# An antibody Fv against a bacterial DoxX family protein

The target is a bacterial DoxX family protein: MAWSLLLIRFLAGIFLANGIPHFVHGVSGKPFPSPFAQPPGVGNSSPVVNVLWGSANFVGGCLLLGAMSPYQPGYNGETAALALGALTLALGLAWHFGRVQAARGET

The starting Fv, with heavy (HC) and light (LC) chains each numbered sequentially: VH: EVQLVESGGGLVQPGGSLRLSCAASGYNLSTDAIHWVRQAPGKGLEWVGYNYPGDGFTNYNEKFKGRFTISSDKSKNTAYLQMNSLRAEDTAVYYCSRPGLNYGLRYWGQGTLVTVSS VL: DIQMTQSPSSLSASVGDRVTITCRASQAIYNSLAWYQQKPGKAPKLLIYSASNLLTGVPSRFSGSGSGTDFTLTISSLQPEDFATYYCQENFSYPWTFGQGTKVEIK

This is the structural model for those sequences.
Amino acid sequence: MAWSLLLIRFLAGIFLANGIPHFVHGVSGKPFPSPFAQPPGVGNSSPVVNVLWGSANFVGGCLLLGAMSPYQPGYNGETAALALGALTLALGLAWHFGRVQAARGET
Amino acid sequence: EVQLVESGGGLVQPGGSLRLSCAASGYNLSTDAIHWVRQAPGKGLEWVGYNYPGDGFTNYNEKFKGRFTISSDKSKNTAYLQMNSLRAEDTAVYYCSRPGLNYGLRYWGQGTLVTVSS
Amino acid sequence: DIQMTQSPSSLSASVGDRVTITCRASQAIYNSLAWYQQKPGKAPKLLIYSASNLLTGVPSRFSGSGSGTDFTLTISSLQPEDFATYYCQENFSYPWTFGQGTKVEIK
């Protein structure tokens, strides 16, 4: 298993996980922080901006799943790398957005 | 019960400095942000900034960046507002406030008056 | 920066009157709006959060409505203790900004 393939699946997991909070808030009609807000990642962006950003992250993740070779789901290193990337980012998002939302009273 | 008590206000000359304190009780300061809001006499409310004592993150209204510094000391359960290069237009009552679980500034101190005058 | 404009700047009303105060944001803030009551010499008191949610302990004669850019605070039957200055405040983006205030006085 090539290191570059494992890295690509890890990055795919990162992008897929990052898309989730933005897409979910956006389709629920709720503002949420994005890189396009003031300050970036701290201020709120509109629901539409969050749908677009979430969708872009999802598309990027899907493209990385198709990179180098077709993704083979199952009990293998590719799936472990994907899951680890997603979990790593999800924990980072929980920490970051926990602080950001505490400033607004959303804890 | 959550209580916030400001102190350190007083009379200061233009160009001077003053440090305000916000003593918190009834909760652990590190779990929530502390906001500073000011009100000039007979005027409306103006947001100054906040500090999240849990990790020290601070966000300022650009109007005050460079002159005002918001900080906290978790061991004393106290937040601070350091004001430098004070001007007459900085004369105001300064409040510290904490959000509730409800997105609003739920808990307020009584305010402390800062007067900047020759 | 978001500009919050309240109307009217002051009003005179009698006990029992229905009072309406409006607040307009310079851009969409969705439901990220709070209303405060302030009496002379006292700190502001939160009445309404997220545009329409009444804080526990605030009398039911207070109500908030609106989303996007136009918001309304309504007092259905004005009481003697309601003579105060009222502020709207957006918490959508930083810096947080307040309306200029609406003073409610005895007619």

Every structure here is predicted, and every binding outcome is inferred from those structures rather than measured.

## The heavy chain at target Arg99 and Ala103

The first mutant, HC Tyr52Asp, is predicted to bind more tightly than the starting design. In CDR-H2, the tyrosine rests against Arg99 and Ala102 of a target helix, whereas the aspartate forms a salt bridge with Arg99. A complementary charge appears to serve better here than an aromatic surface. This mutant becomes the working design.

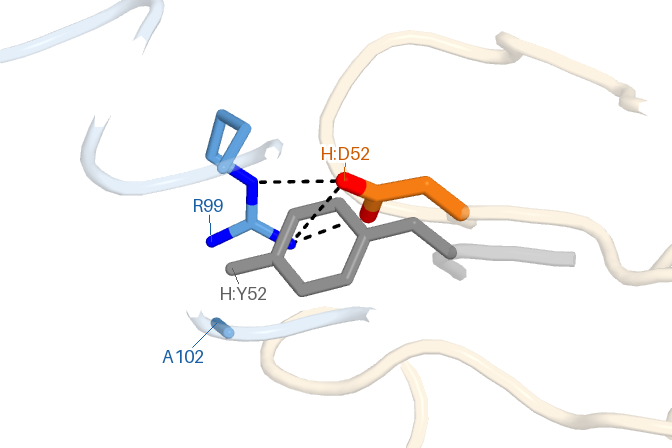
HC Tyr52Asp beside target Arg99 and Ala102, with the old side chain gray, the new one orange and target residues blue. In every panel, a dashed line is a polar contact in that particular model; the description keeps to bonds found in a majority of the models.

HC Thr31Ile with HC Ala33Val, compared with the working design, produces tighter predicted binding. In CDR-H1, valine keeps the contact with target Ala103 and offers more nonpolar surface, while isoleucine gives up a faint touch on target Arg99. Elsewhere, HC Asp32 gains a salt bridge to that arginine, and HC Phe57 and Asn59 settle against target Pro39. Neither mutation can be credited alone, and both are kept.

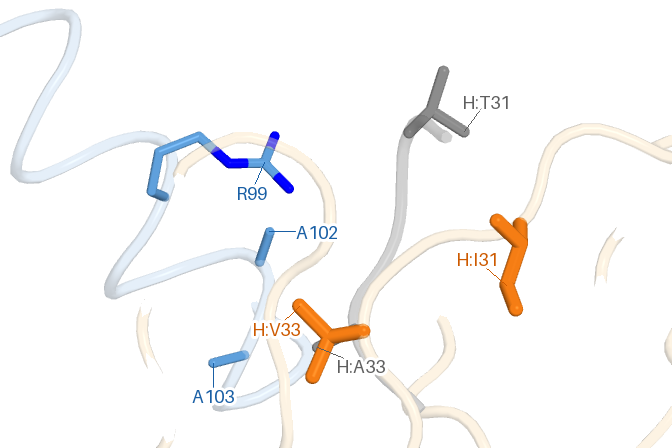
HC Thr31Ile and Ala33Val with target Arg99, Ala102 and Ala103.

## Between the target's Pro39 loop and its C-terminal end

Consider HC Asn59Trp with LC Trp96Phe. Relative to the working design, predicted affinity is lowered. The new CDR-H2 tryptophan covers target Gln38 as well as Pro39, and the smaller CDR-L3 ring still meets target Arg104. The salt bridge from HC Asp32 to target Arg99 gives way to one from HC Asp55. These contacts do not readily explain the decline, and the pair is dropped.

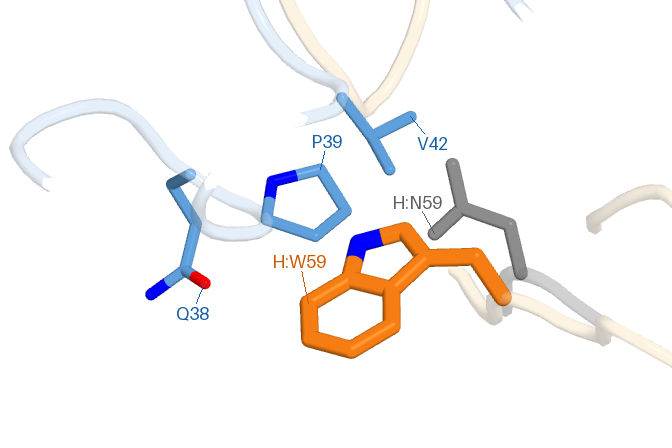
HC Asn59Trp with target Gln38, Pro39 and Val42.

HC Tyr50Arg is predicted to bind far more loosely than the working design. The CDR-H2 tyrosine lies against target Ala103, but the mutant cannot be placed reliably on the target. A flexible, charged side chain is plausibly a poor cover for alanine's methyl group. Tyrosine stays.

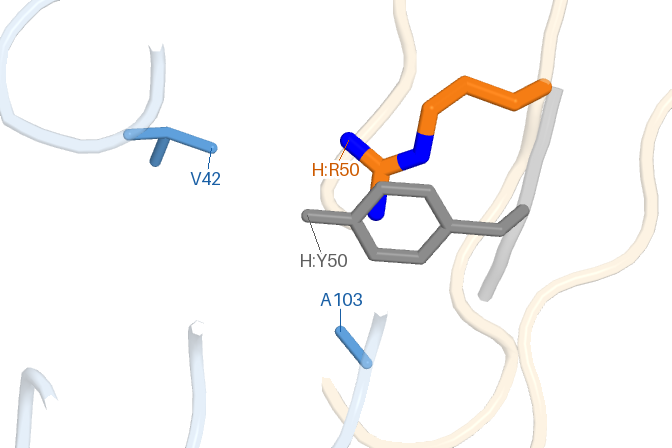
HC Tyr50Arg with target Val42 and Ala103.

HC Gly104Tyr, set against the working design, gives looser computed binding. The CDR-H3 glycine only grazes target Arg104 and Gly105, and tyrosine extends this to Glu106 without making firm contact. Meanwhile HC Phe57 leaves target Pro39, suggesting that the added bulk shifts the fit. The mutation is discarded.

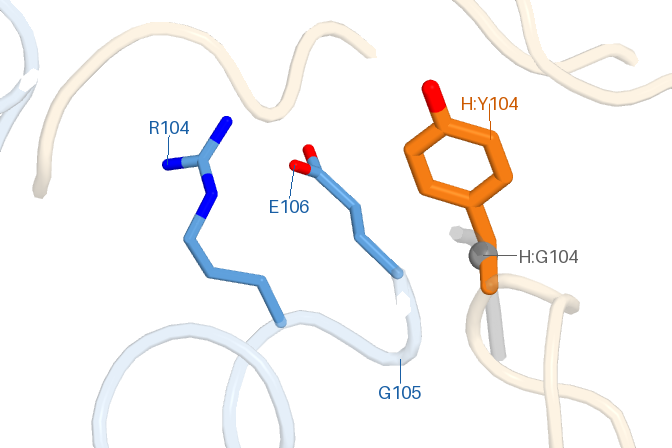
HC Gly104Tyr with target Arg104, Gly105 and Glu106.

Consider HC Phe57Tyr with HC Gly104Asp. Expected affinity falls far below that of the working design. The phenylalanine had covered target Pro39 and Val42, and the mutant yields no trustworthy bound structure. A hydroxyl may be unwelcome at that nonpolar patch, or the aspartate may be repelled by target Glu106, but the effects cannot be separated. Neither mutation is kept.

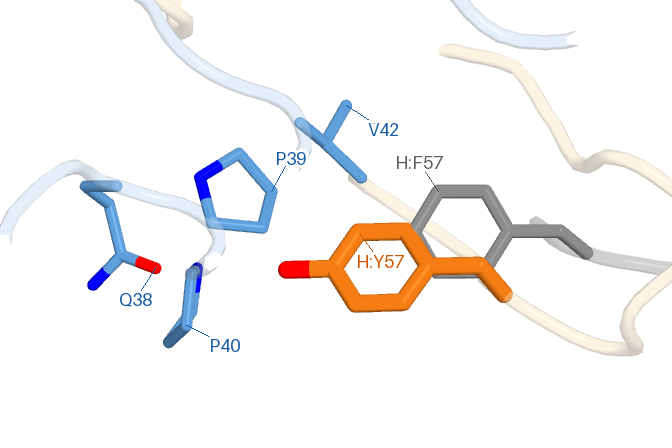
HC Phe57Tyr, overlaid on the working design's pose, with target Gln38, Pro39, Pro40 and Val42.

## The surfaces around target Trp95 and Pro31

The mutant carrying HC Asp55Trp and LC Tyr30Gln is predicted to bind much more loosely than the working design. The tryptophan keeps the aspartate's contact with target Trp95 and adds His96. In CDR-L1, however, tyrosine had spanned target Pro31 and Pro47, and glutamine retains only Pro47. HC Phe57 also loses target Pro39. Aromatic rings stack well on proline, so these losses may outweigh the gains, although the bulky tryptophan could itself be responsible. Both mutations are dropped.

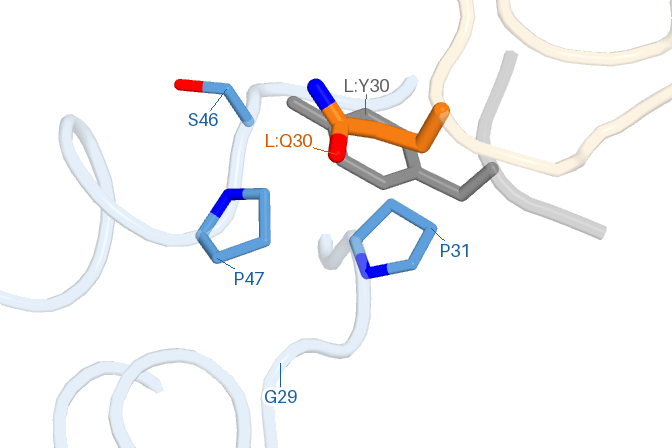
LC Tyr30Gln with target Gly29, Pro31, Ser46 and Pro47.

HC Asp32Leu with HC Gly54Ile, compared with the working design, produces tighter modelled binding. Leucine surrenders the aspartate's salt bridge to target Arg99 and finds no lasting partner on the target. Isoleucine, replacing a CDR-H2 glycine that made no stable contact, lies against target Trp95 and Arg99. Nearby contacts rearrange, with HC Val33 reaching target Ala102, and HC Pro99 and Tyr103 meeting target Arg104. The new hydrophobic packing is a likely source of the gain, though it is not tested alone. Both mutations enter the working design.

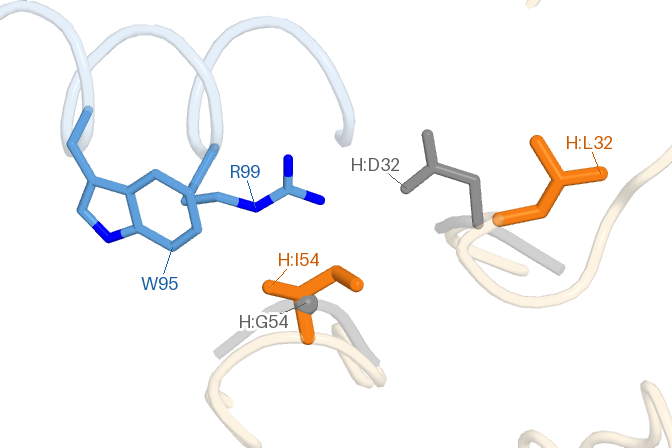
HC Asp32Leu and Gly54Ile with target Trp95 and Arg99.

Consider HC Ile31Ala with LC Ser32Gln. Predicted affinity is about level with that of the working design. Alanine brushes target Arg99 where isoleucine had no persistent contact, and LC position 32 engages the target with neither side chain. Both sites seem peripheral, and the working design is unchanged.

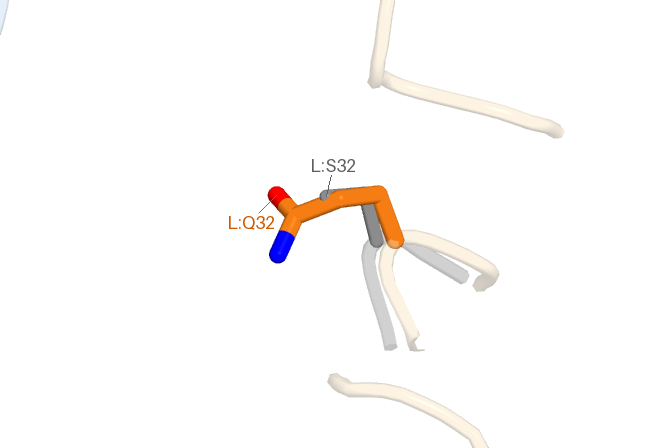
LC Ser32Gln, with no target residue near enough to be drawn.

HC Asp52Pro with LC Tyr30Leu is expected to bind far more weakly than the working design. The pair removes both the carboxylate paired with target Arg99 and the ring lying on target Pro31 and Pro47, and proline may also distort CDR-H2. No dependable complex emerges to show which matters more. Neither mutation is adopted.

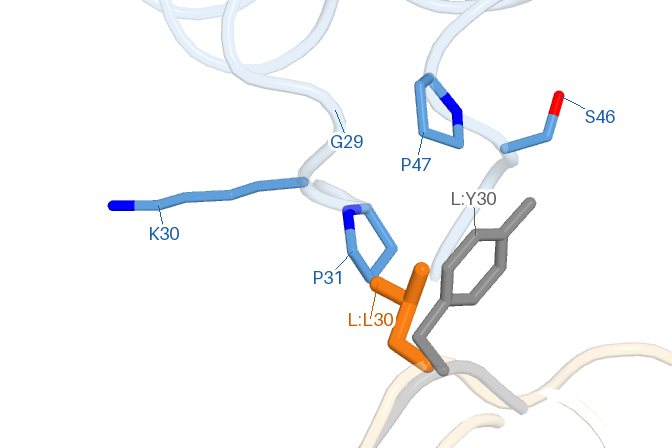
LC Tyr30Leu, overlaid on the working design's pose, with target Pro31, Pro47 and their neighbors.

## The target's tail and the adjoining helix

HC Leu101Gly with LC Asn91Glu, compared with the working design, gives roughly equivalent predicted binding. The CDR-H3 leucine only skims target Glu106, while the glycine backbone hydrogen-bonds to target Thr107. LC position 91 bonds to target Arg104 through its backbone, which may explain why that bond survives a new side chain. LC Phe92 gains contacts at target Asn44 and Ser45 without evident net benefit, and the pair is not carried forward.

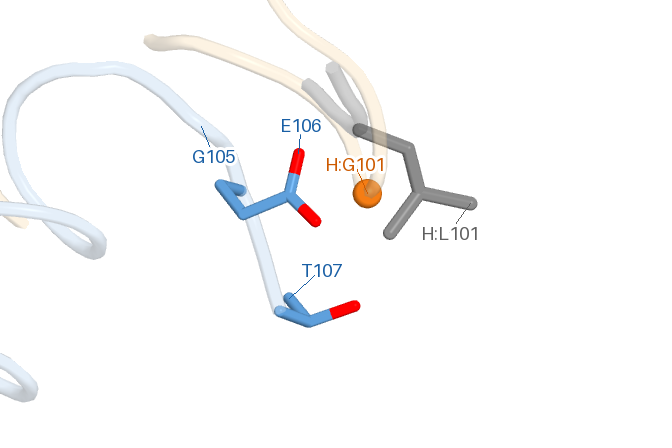
HC Leu101Gly with target Gly105, Glu106 and Thr107.

Consider HC Asp52Tyr with HC Ile54Gly, which restores the starting residues at both sites. Relative to the working design, computed affinity is lowered. Tyrosine leans on target Arg99 in place of the salt bridge, and glycine abandons the packing on target Trp95 and Arg99. HC Phe57 and Asn59 also lose target Pro39. HC Asp55 takes up a salt bridge to the arginine, apparently without making up the difference. Aspartate and isoleucine stay.

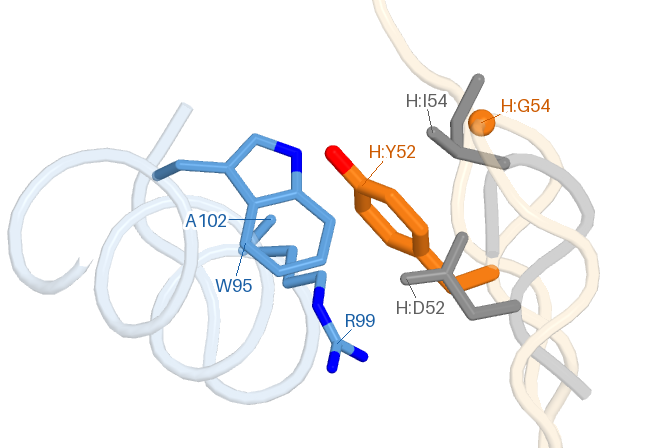
HC Asp52Tyr and Ile54Gly with target Trp95, Arg99 and Ala102.

## CDR-H3 and the aromatic contacts

HC Pro99Ile with LC Tyr30Lys is predicted to bind far more loosely than the working design. The CDR-H3 proline had rested on target Arg104 and Gly105, and the tyrosine on target Pro31 and Pro47. The mutant's placement is too uncertain to assign new contacts. A changed loop shape, the loss of the aromatic ring, or both could account for the result, and the pair is discarded.

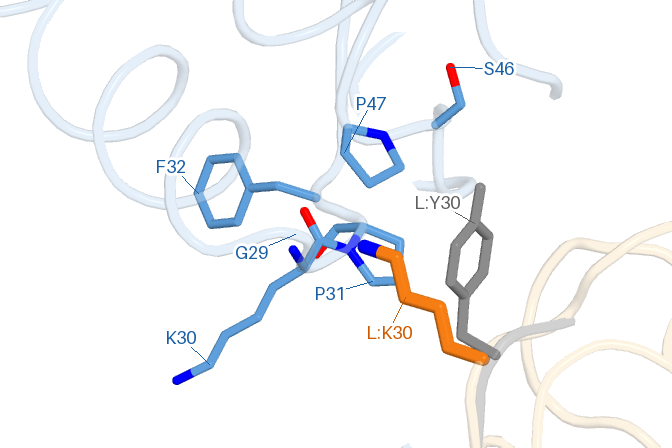
LC Tyr30Lys, overlaid on the working design's pose, with target Lys30, Pro31, Pro47 and their neighbors.

HC Phe57Leu with HC Leu101Gly, set against the working design, produces looser modelled binding. The new leucine holds target Val42 but not Pro39, which HC Asn59 also loses, and the glycine only brushes target Gly105. Because the same glycine was tolerated in an earlier pairing, the missing phenyl ring is the likelier cause. Neither mutation is kept.

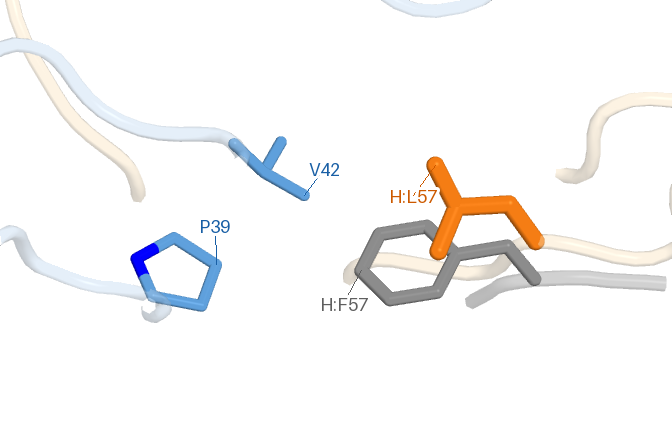
HC Phe57Leu with target Pro39 and Val42.

Consider HC Leu101Phe with LC Trp96Tyr. Relative to the working design, predicted affinity is neither clearly raised nor lowered. Phenylalanine trades a glancing contact with target Glu106 for packing on Thr107. Tyrosine merely grazes target Ala103 and Arg104, where tryptophan had lain against the arginine. A gain and a loss may cancel, or both may be small. The working design stands.

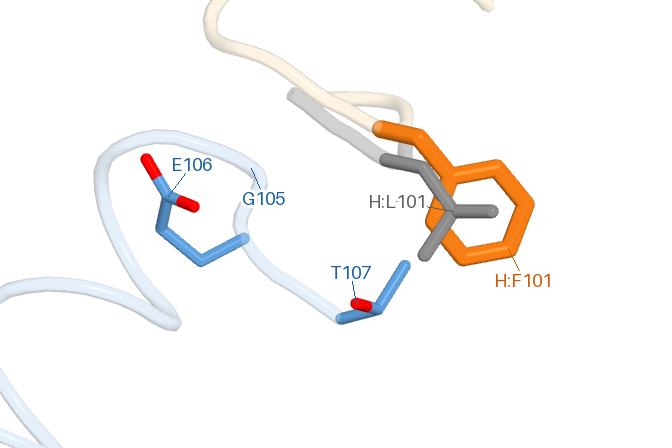
HC Leu101Phe with target Gly105, Glu106 and Thr107.

## The interface as a whole

The best design carries HC Thr31Ile, Asp32Leu, Ala33Val, Tyr52Asp and Gly54Ile, with the LC unchanged. It is predicted to bind far better than the starting Fv, and its interface is modelled with moderate confidence.

Its sequence is: VH: EVQLVESGGGLVQPGGSLRLSCAASGYNLSILVIHWVRQAPGKGLEWVGYNDPIDGFTNYNEKFKGRFTISSDKSKNTAYLQMNSLRAEDTAVYYCSRPGLNYGLRYWGQGTLVTVSS VL: DIQMTQSPSSLSASVGDRVTITCRASQAIYNSLAWYQQKPGKAPKLLIYSASNLLTGVPSRFSGSGSGTDFTLTISSLQPEDFATYYCQENFSYPWTFGQGTKVEIK

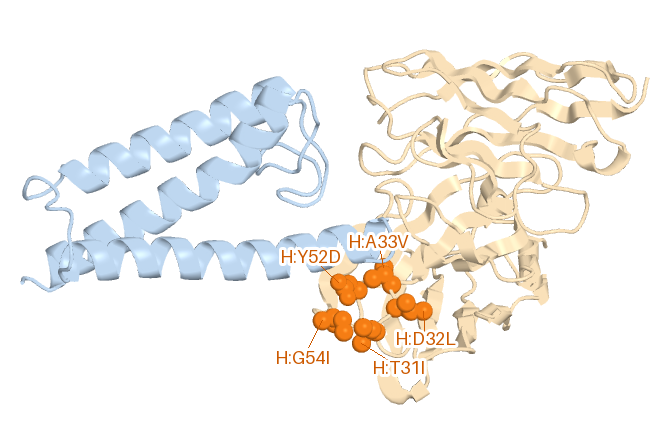
The whole final complex, with the target pale blue, the binder pale orange and side chains that differ from the start as orange spheres.

Along the target helix, the predictions favor charge pairing beside nonpolar packing. Aspartate at HC 52, facing target Arg99, is the only improvement shown by a single mutation. Branched hydrophobic residues at HC 54, against target Trp95 and Arg99, and at HC 33, against target Ala102 and Ala103, are each favored as part of a pair. Target Ala103 also takes a backbone hydrogen bond from HC His35 and is covered by HC Tyr50, where arginine fares very poorly.

On the target's loops, the predictions favor aromatic rings over prolines: LC Tyr30 at target Pro31 and Pro47, and HC Phe57 at target Pro39, although the evidence comes from double mutants. LC Phe92 and Tyr94 make similar contacts but are never varied. Around target Arg104, the favored design retains HC Pro99, HC Tyr103 and LC Trp96, with backbone hydrogen bonds from LC 91 and 92.

HC 31, HC 101, LC 32 and the side chain of LC 91 appear tolerant of change. The predictions argue against stripping the rings from LC 30, HC 50 or HC 57, against enlarging HC Gly104, and against assuming that a tryptophan at HC 55 or 59 will help simply because it touches more of the target.